# Reading a nanobody interface on a GIY-YIG nuclease family protein

The target, a GIY-YIG nuclease family protein from Ulvibacterium marinum: MTLPYAVYILKCANGQYYTGFSANLEKRLNAHQNGEVHFTKDKLPFQLVHVSYFVDKKKAYDFERYLKSGSGIAFRNKRLV

The starting nanobody: QVQLVESGGGLVQAGGSLRLSCAASGSISSNSPAGWYRQAPGKQRELVATISKSGKLNYADSVKGRFTISRDNAKNTVYLQMNSLKPEDTAVYYCRHALREGYIFYGYWGQGTQVTVSS

Here is the predicted structure of the unmutated complex.
């Protein structure tokens, strides 16, 4: 049984990280791979380096927002990647 | 290193047909997921057709019934048969191959081939 909401981190070819949210991670990763997401379309190959799954959609969104903040970036660098 | 070479583009009258070819070379699986995308001047690149590793096909609504994607795994070549062409099909057509190695996602693009449909 998989939980419905994913917050994921990609490491792009240029070394930058992308943080995203999806209710269908495989479909979202295909969109990234197909160049359909602006941030990552010119930064292939990319690597999926972290996924957190949530039951609660709001908690997933809040975690994505946190990971994009200054303190969240520090947490990511120390604990997730 | 994977190289993708498109061919088969050109100028055609409305109602006509063209067959695009995308030959893949280098370290690529013979049945890697592939697709065709197009970009008209001043517009974003859009999906036209895809073929999955298992052979599942998907088409943009604007081309359903007129375009057919296929592949020949022995030749490492993906095709787009374009029938009943309309002026709005005018664009640069790009082929694309997807490859996944574990958790690393590669996307390879060709350089594009121009398709121009005159009325």
């Amino acid at each position: 049984m998989t939980l419905p909401y994913a917050v994921y981190i990609l490491k792009c070819a240029n070394g930058q990280y992308y943080t995203g949210f999806s209710a269908n991670l495989e479909k979202r990763l295909n969109a990234h791979q197909n160049g359909e997401v602006h941030f990552t379309k010119d930064k292939l190959p990319f690597q999926l380096v972290h996924v957190s799954y949530f039951v609660d959609k709001k908690k997933a969104y809040d975690f994505e927002r946190y990971l994009k903040s200054g303190s969240g970036i520090a947490f990511r660098n120390k604990r997730l990647v | 290193q994977v190289q993708l070479v498109e061919s088969g583009g050109g100028l055609v009258q409305a109602g006509g047909s063209l067959r695009l070819s995308c030959a893949a070379s280098g370290s690529i699986s013979s049945n890697s997921p592939a697709g065709w995308y197009r970009q008209a001047p001043g517009k974003q690149r859009e999906l036209v057709a895809t073929i999955s590793k298992s052979g599942k096909l998907n088409y943009a609504d604007s081309v359903k019934g007129r375009f057919t994607i296929s592949r020949d795994n022995a030749k490492n070549t993906v095709y787009l048969q374009m029938n009943s062409l309309k002026p709005e099909d005018t664009a640069v057509y790009y082929c694309r191959h997807a490859l996944r190695e574990g958790y690393i996602f590669y996307g390879y693009w060709g350089q594009g081939t121009q398709v121009t449909v005159s009325s």

The site spans a helical stretch of the target bearing Glu26, Leu29, Gln33 and Asn34, a loop with Leu44 and Pro45, and a strand from Phe46 to Leu48. The nanobody meets it with its third binding loop, CDR3. Numbering is sequential along each chain and follows no antibody scheme.

All structures and binding effects here are computed estimates, and none has been measured. Each variant mutates the baseline, the best nanobody so far, and is compared with it.

## CDR3 along the target strand

What does Tyr103Thr + Phe105Lys do to the starting nanobody?

Result: A large predicted loss. In the baseline, Tyr103 lies against target Leu48 and Phe105 against target Leu29, Gln33 and Phe46, and both pair their backbones with the target strand. The variant has no reliable placement, plausibly because a small polar group and a charged chain suit this greasy surface poorly.

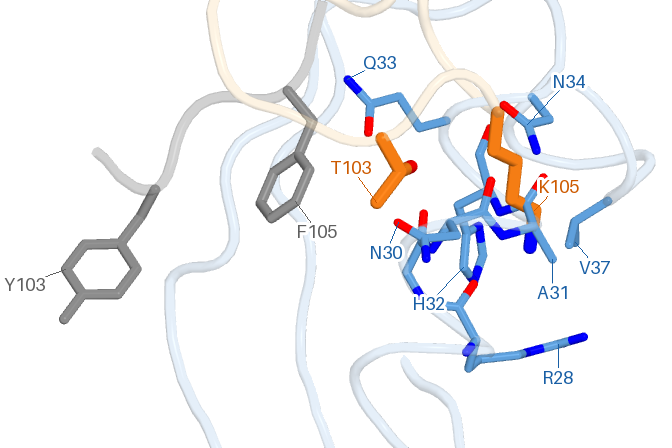
Tyr103Thr + Phe105Lys laid onto the baseline pose near target Leu29, Gln33 and Asn34, with old side chains gray, new ones orange and target residues blue. Throughout, dashed lines are the polar contacts of just the one model drawn; only those that persist from model to model count as bonds in the text.

How does Tyr103Ser + Phe105Leu compare?

Result: It is predicted to diminish binding. Leu105 touches the same three target residues as the phenylalanine, and both backbone pairings survive. Ser103 trades packing on target Leu48 for a hydrogen bond to Gln47. Binder Ile104 leaves Gln47, while Arg100 picks up target Gln33. The new polar contacts apparently do not repay the lost bulk.

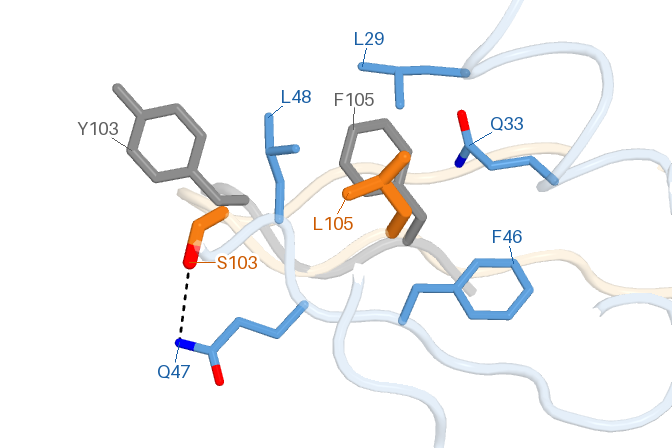
Tyr103Ser + Phe105Leu beside target Leu29, Gln33, Phe46, Gln47 and Leu48.

What follows from Phe105Asn + Gly107Ser?

Result: The pair is predicted to be very harmful. Gly107 only grazes target Gln33 and Leu44, whereas Phe105 fills the space between helix and strand. No dependable pose emerges, and a polar amide facing target Leu29 and Phe46 is the likelier cause.

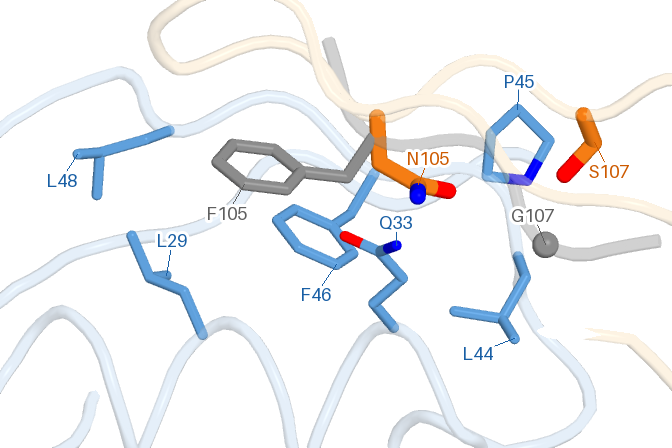
Phe105Asn + Gly107Ser with target Leu29, Gln33, Leu44 and Phe46.

And Tyr103Phe + Phe105Leu, two conservative mutations?

Result: A predicted loss. Both new residues keep their predecessors' contacts, though binder Ile104 again leaves target Gln47 and Arg100 again reaches Gln33. The resemblance to the other Leu105 variant suggests that leucine is an imperfect substitute for the ring, but the missing tyrosine hydroxyl may also count.

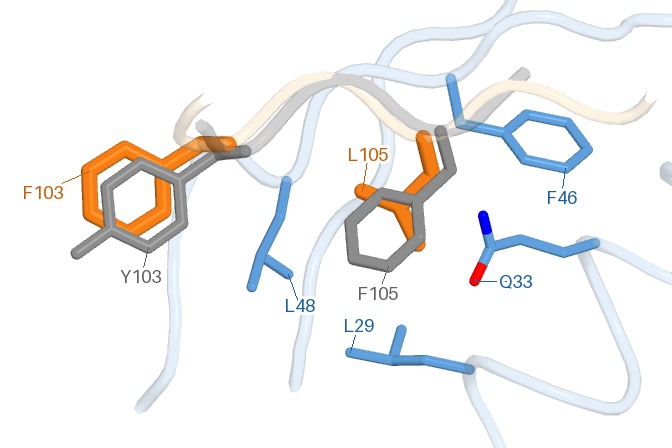
Tyr103Phe + Phe105Leu against target Leu29, Gln33, Phe46 and Leu48.

Where does Tyr103Val + Phe105Ser leave the design?

Result: It is predicted to diminish binding sharply, and the complex cannot be placed with confidence. Valine is hydrophobic but short, and serine offers almost nothing to cover target Leu29 and Phe46. Backbone pairing probably needs side-chain packing to hold it in place.

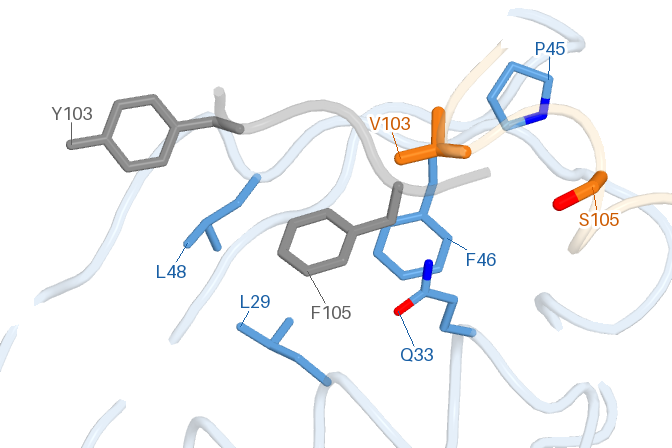
Tyr103Val + Phe105Ser laid onto the baseline pose by target Leu29, Phe46 and Leu48.

## The flanks of CDR3, near Gln33 and Leu44

What happens with Ala98Thr + Ile104Thr?

Result: This pair is predicted to boost binding and becomes the baseline. Ala98 merely rests on target Gln33. Thr98 also forms two hydrogen bonds with it and reaches target Leu44, fitting work for a side chain with both a hydroxyl and a methyl. Thr104 packs on target Gln47 as isoleucine does.

Binder Arg96, Leu99 and Tyr106 give up their hydrogen bonds to Gln33. Meanwhile Pro33 in CDR1 settles on target Gln33 and Asn34, and Ser52 in CDR2 on Asn34. The wider footprint may explain the gain, though neither mutation is tested alone.

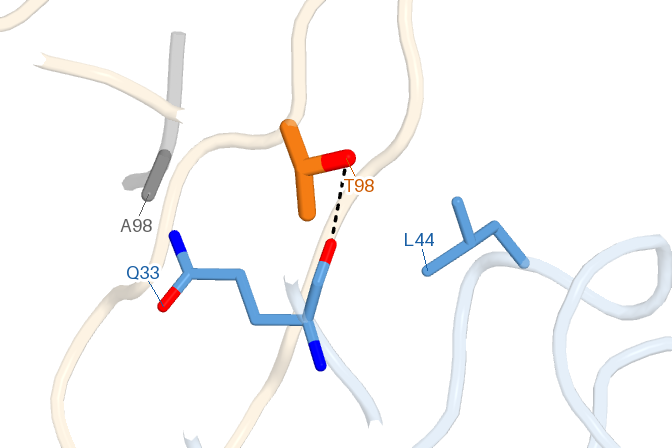
Ala98Thr beside target Gln33 and Leu44.

What about Ser29Ala + Gly107Ala, one in CDR1 and one in CDR3?

Result: A predicted gain, and both mutations are carried into the baseline. Binder position 29 has no lasting target contact before or after. Ala107 packs against target Leu44, which glycine only brushes, while Thr98 drops its hydrogen bond to the Gln33 backbone. The added methyl plausibly fills a gap, but an indirect contribution from Ala29 remains possible.

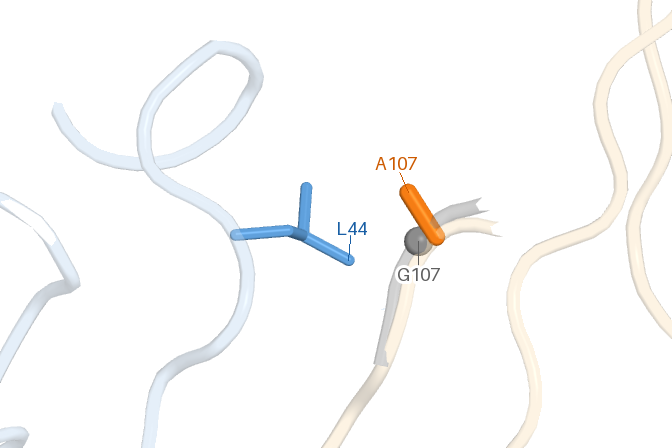
Gly107Ala next to target Leu44.

## The middle of CDR3 and its neighbors

How does this baseline respond to Arg100Val + Tyr103Ser?

Result: A steep predicted loss. In the baseline, Arg100 forms a salt bridge with target Glu26, and Tyr103 now hydrogen-bonds to the same glutamate while covering target Leu29 and Leu48. Val100 just skims target Gln33. Ser103 bonds to target Gln47 and Leu48 but cannot span to the helix. The nanobody shifts, and its Pro33 and Ser52 lose their packing, perhaps because nothing holds Glu26.

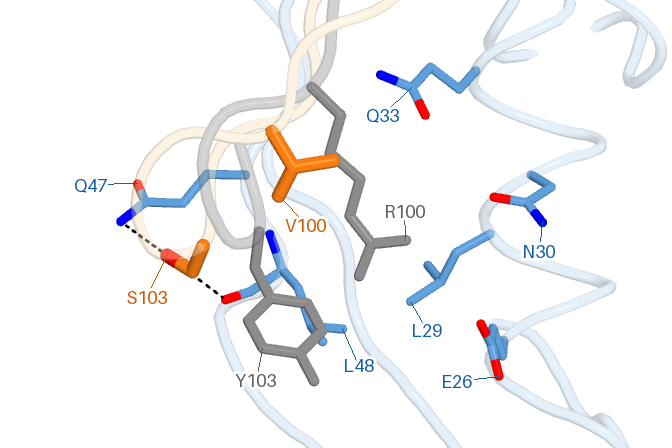
Arg100Val + Tyr103Ser among target Glu26, Leu29, Gln33, Gln47 and Leu48.

What do two tyrosines bring in Arg100Tyr + Thr104Tyr?

Result: They are predicted to be severely harmful, leaving no credible pose. Tyrosine lacks the positive charge that pairs with target Glu26, and a ring at 104 may crowd target Gln47, where threonine fits. Either could contribute.

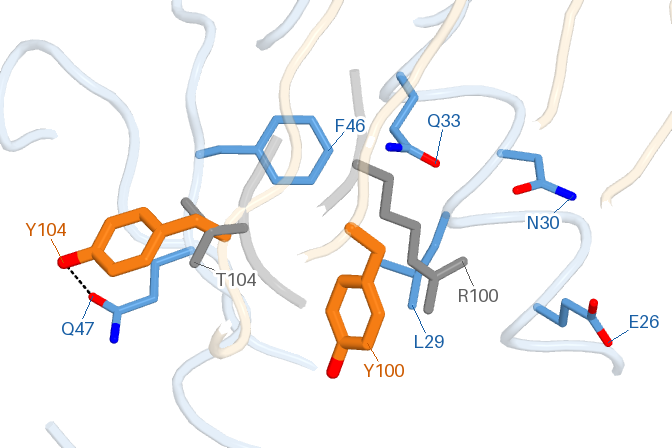
Arg100Tyr + Thr104Tyr near target Glu26, Gln33 and Gln47.

How does Thr98Ser + Ala107Glu fare?

Result: The variant is predicted to diminish binding. Ser98 hydrogen-bonds to the backbone of target Gln33 but lacks threonine's packing on Gln33 and Leu44. Glu107 still touches Leu44, bringing a charge beside a hydrophobic residue. Binder Ser52 and Lys53 both let go of target Asn34. The methyl of Thr98 may matter as much as its hydroxyl.

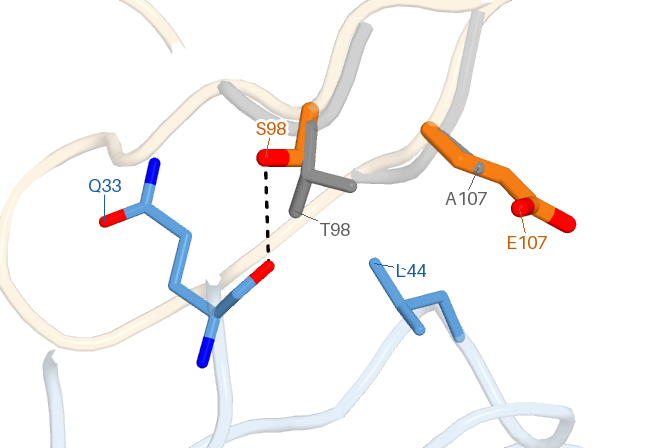
Thr98Ser + Ala107Glu by target Gln33 and Leu44.

## CDR1 and CDR2 around Asn34

What is the effect of Ser52Asp + Phe105Met?

Result: A large predicted loss. Met105 retains all of phenylalanine's contacts, but Asp52 hardly reaches target Asn34, on which serine packs. Binder Pro33 and Lys53 also lose Asn34, and Tyr103 loses its bond to target Glu26. A charge may fit badly at this rim, or flexible methionine may seat the loop less firmly.

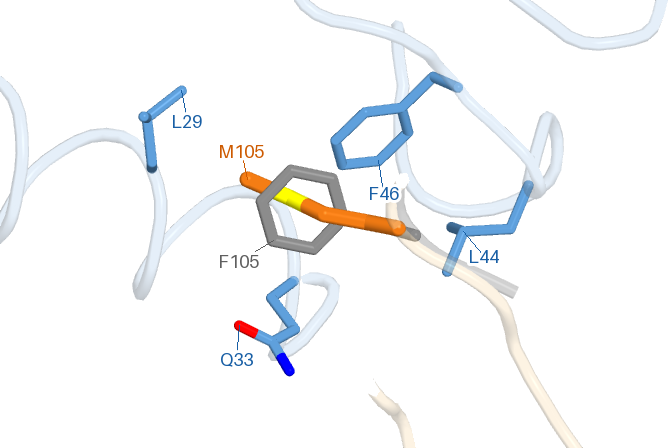
Phe105Met with target Leu29, Gln33, Leu44 and Phe46.

What comes of the leucines in Pro33Leu + Arg100Leu?

Result: They are predicted to diminish binding greatly. Binder Leu33 packs on target Gln33 and Asn34 just as proline does, but Leu100 cannot form the salt bridge and only grazes Gln33. Tyr103 also releases target Glu26, and Ser52 and Lys53 release Asn34. The missing charge is the more evident explanation.

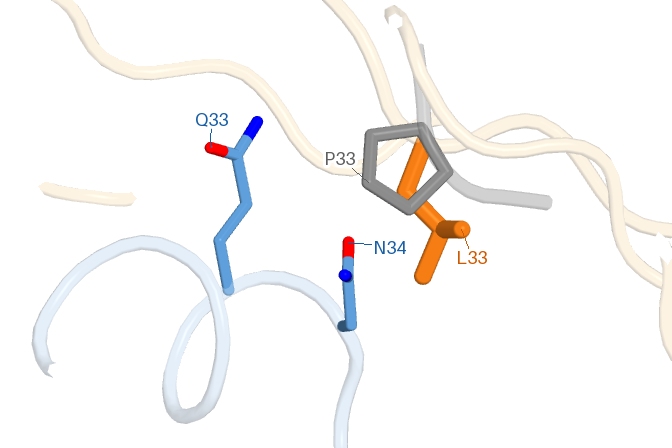
Pro33Leu against target Gln33 and Asn34.

How do the charges rearrange in Lys53Glu + Arg100Lys?

Result: The pair is predicted to be very harmful. Glu53 loses the backbone hydrogen bond that Lys53 makes to target Asn34. Lys100, although positive, forms no salt bridge with target Glu26. The pose moves, with binder Tyr37 and Arg96 bonding to the target backbone while Pro33 and Ser52 lose their packing. Arginine's longer reach and broad, flat tip may be needed, though the charge reversal at 53 could share the blame.

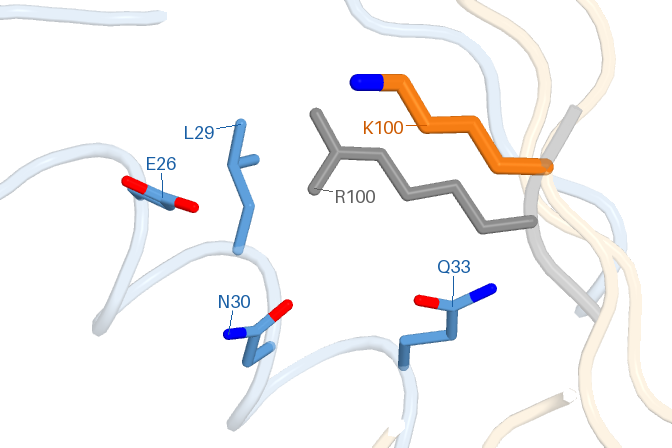
Arg100Lys near target Glu26, Leu29, Asn30 and Gln33.

## CDR3 between helix and strand

What does Tyr103Thr + Phe105His offer?

Result: A major predicted loss, with no trustworthy pose. Threonine is too short to bridge target Glu26 and Leu48 as tyrosine does. Histidine keeps a ring at 105, but a polar one, which probably suits target Leu29 and Phe46 poorly.

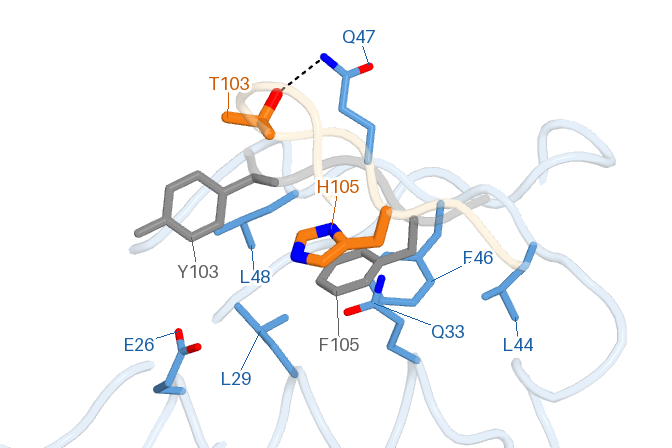
Tyr103Thr + Phe105His with target Glu26, Leu29, Phe46 and Leu48.

How does the interface take Thr98Leu + Tyr103Lys?

Result: Together they are predicted to be harmful. Leu98 keeps threonine's contacts and adds target Asn34. Lys103 retains only the backbone pairing with target Leu48, losing the packing and making no bond to Glu26 despite its opposite charge. Binder Thr104 also slips off target Gln47. Removing the tyrosine seems to outweigh any benefit at 98.

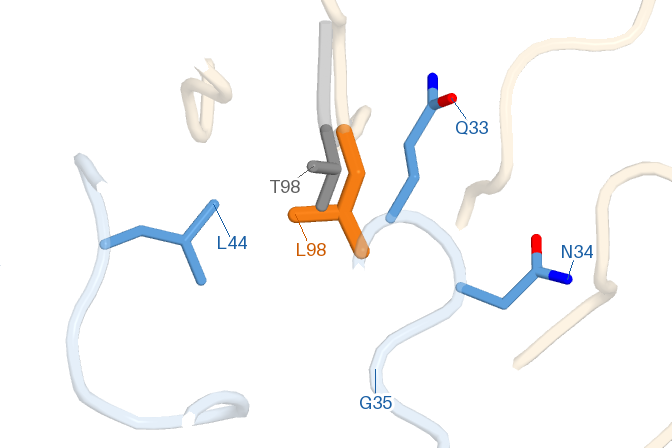
Thr98Leu beside target Gln33, Asn34 and Leu44.

What do the larger side chains of Thr104His + Ala107Trp do?

Result: They give a predicted loss. His104 keeps the packing on target Gln47 and adds a hydrogen bond to it. Trp107 still touches target Leu44, bonds to its backbone and extends onto Pro45. These contacts do not explain the outcome, and show that touching more of the target need not improve a design.

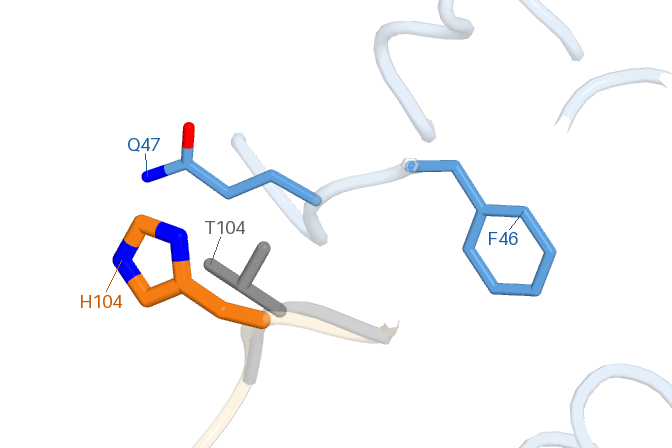
Thr104His by target Phe46 and Gln47.

What happens under Arg100Asn + Tyr103His?

Result: This variant is predicted to diminish binding strongly. Asn100 bonds to target Gln33 in place of Glu26, and His103 keeps only its backbone pairing with target Leu48. As with Arg100Val + Tyr103Ser, the nanobody shifts: its Leu99 and Tyr106 bond to Gln33 while Pro33 and Ser52 lift away. Glu26 again looks like a tether for the pose.

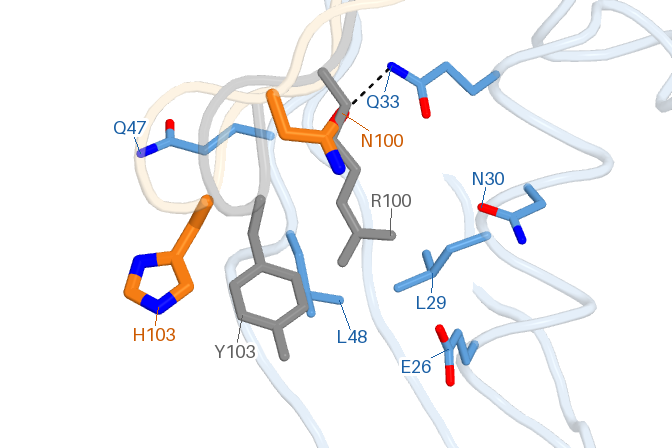
Arg100Asn + Tyr103His among target Glu26, Leu29, Gln33 and Leu48.

How does Pro33Lys + Phe105Pro turn out?

Result: A heavy predicted loss, and no convincing placement. Proline at 105 removes both the aromatic ring and the backbone NH available for pairing with target Phe46. Lysine at binder position 33 also puts a long, charged chain where proline nestles against target Gln33 and Asn34.

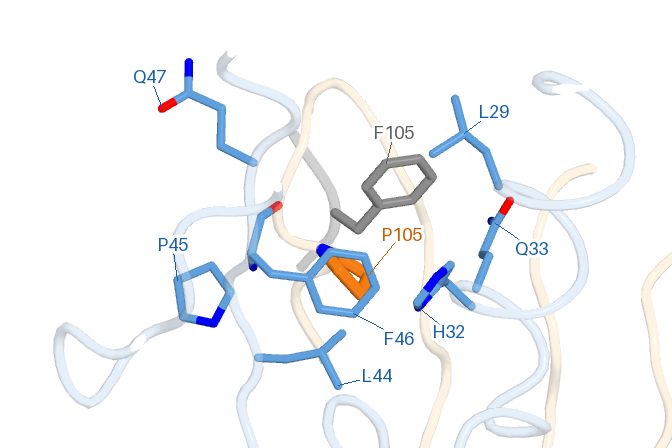
Phe105Pro laid onto the baseline pose near target Leu29, Gln33 and Phe46.

And Arg100Ser + Thr104Ile, which restores the starting residue at 104?

Result: It is predicted to be highly harmful. Ile104 packs on target Gln47 much as threonine does, but Ser100 exchanges the Glu26 salt bridge for a hydrogen bond to target Gln33. The pose moves, bringing binder Arg96 onto target Asn34 and pulling Pro33 and Ser52 away. Every variant lacking Arg100 fares far worse than its baseline, which points to the arginine as the main cause.

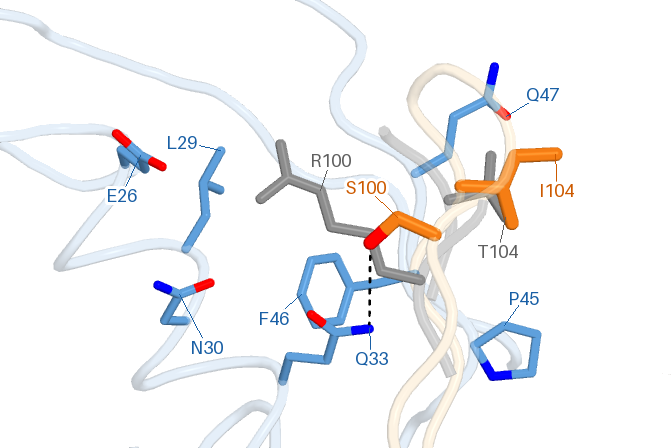
Arg100Ser + Thr104Ile near target Glu26, Gln33 and Gln47.

## The whole interface

The best design carries Ser29Ala + Ala98Thr + Ile104Thr + Gly107Ala. It is predicted to bind far better than the starting nanobody, with moderate confidence in the modelled interface.

Its sequence: QVQLVESGGGLVQAGGSLRLSCAASGSIASNSPAGWYRQAPGKQRELVATISKSGKLNYADSVKGRFTISRDNAKNTVYLQMNSLKPEDTAVYYCRHTLREGYTFYAYWGQGTQVTVSS

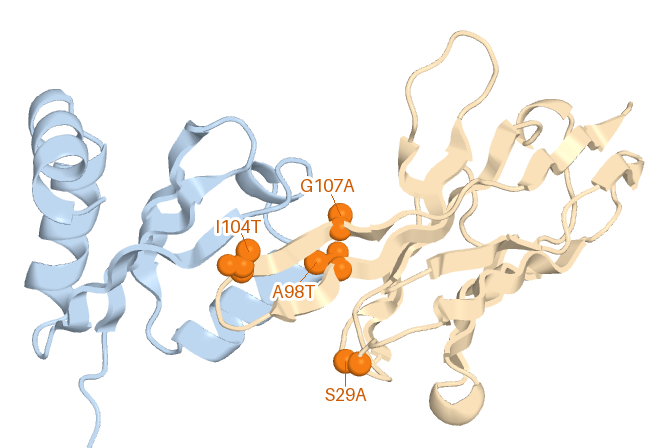
The final complex, with the target pale blue, the binder pale orange and side chains that differ from the start as orange spheres.

What does this target want from a binder? Because the mutations come in pairs, the lessons for single positions are inferences.

The predictions favor a CDR3 that pairs its backbone with target Phe46 and Leu48 and anchors itself through three side chains. Phe105 supplies a hydrophobic ring against target Leu29, Gln33 and Phe46. Tyr103 covers target Leu29 and Leu48 and offers a hydroxyl to Glu26. Arg100 forms a salt bridge with that same glutamate.

Around these anchors, the predictions favor compact residues: Thr98 at target Gln33 and Leu44, Thr104 on Gln47, and Ala107 on Leu44. Binder Pro33, Ser52 and the backbone of Lys53 hold the rim at target Asn34.

They disfavor polar, charged or proline residues at 105, where even leucine and methionine appear only in variants with predicted losses. They also argue against replacing Tyr103 or Arg100, even with close relatives, against acidic residues at 52, 53 or 107, and against bulky rings at 104 and 107.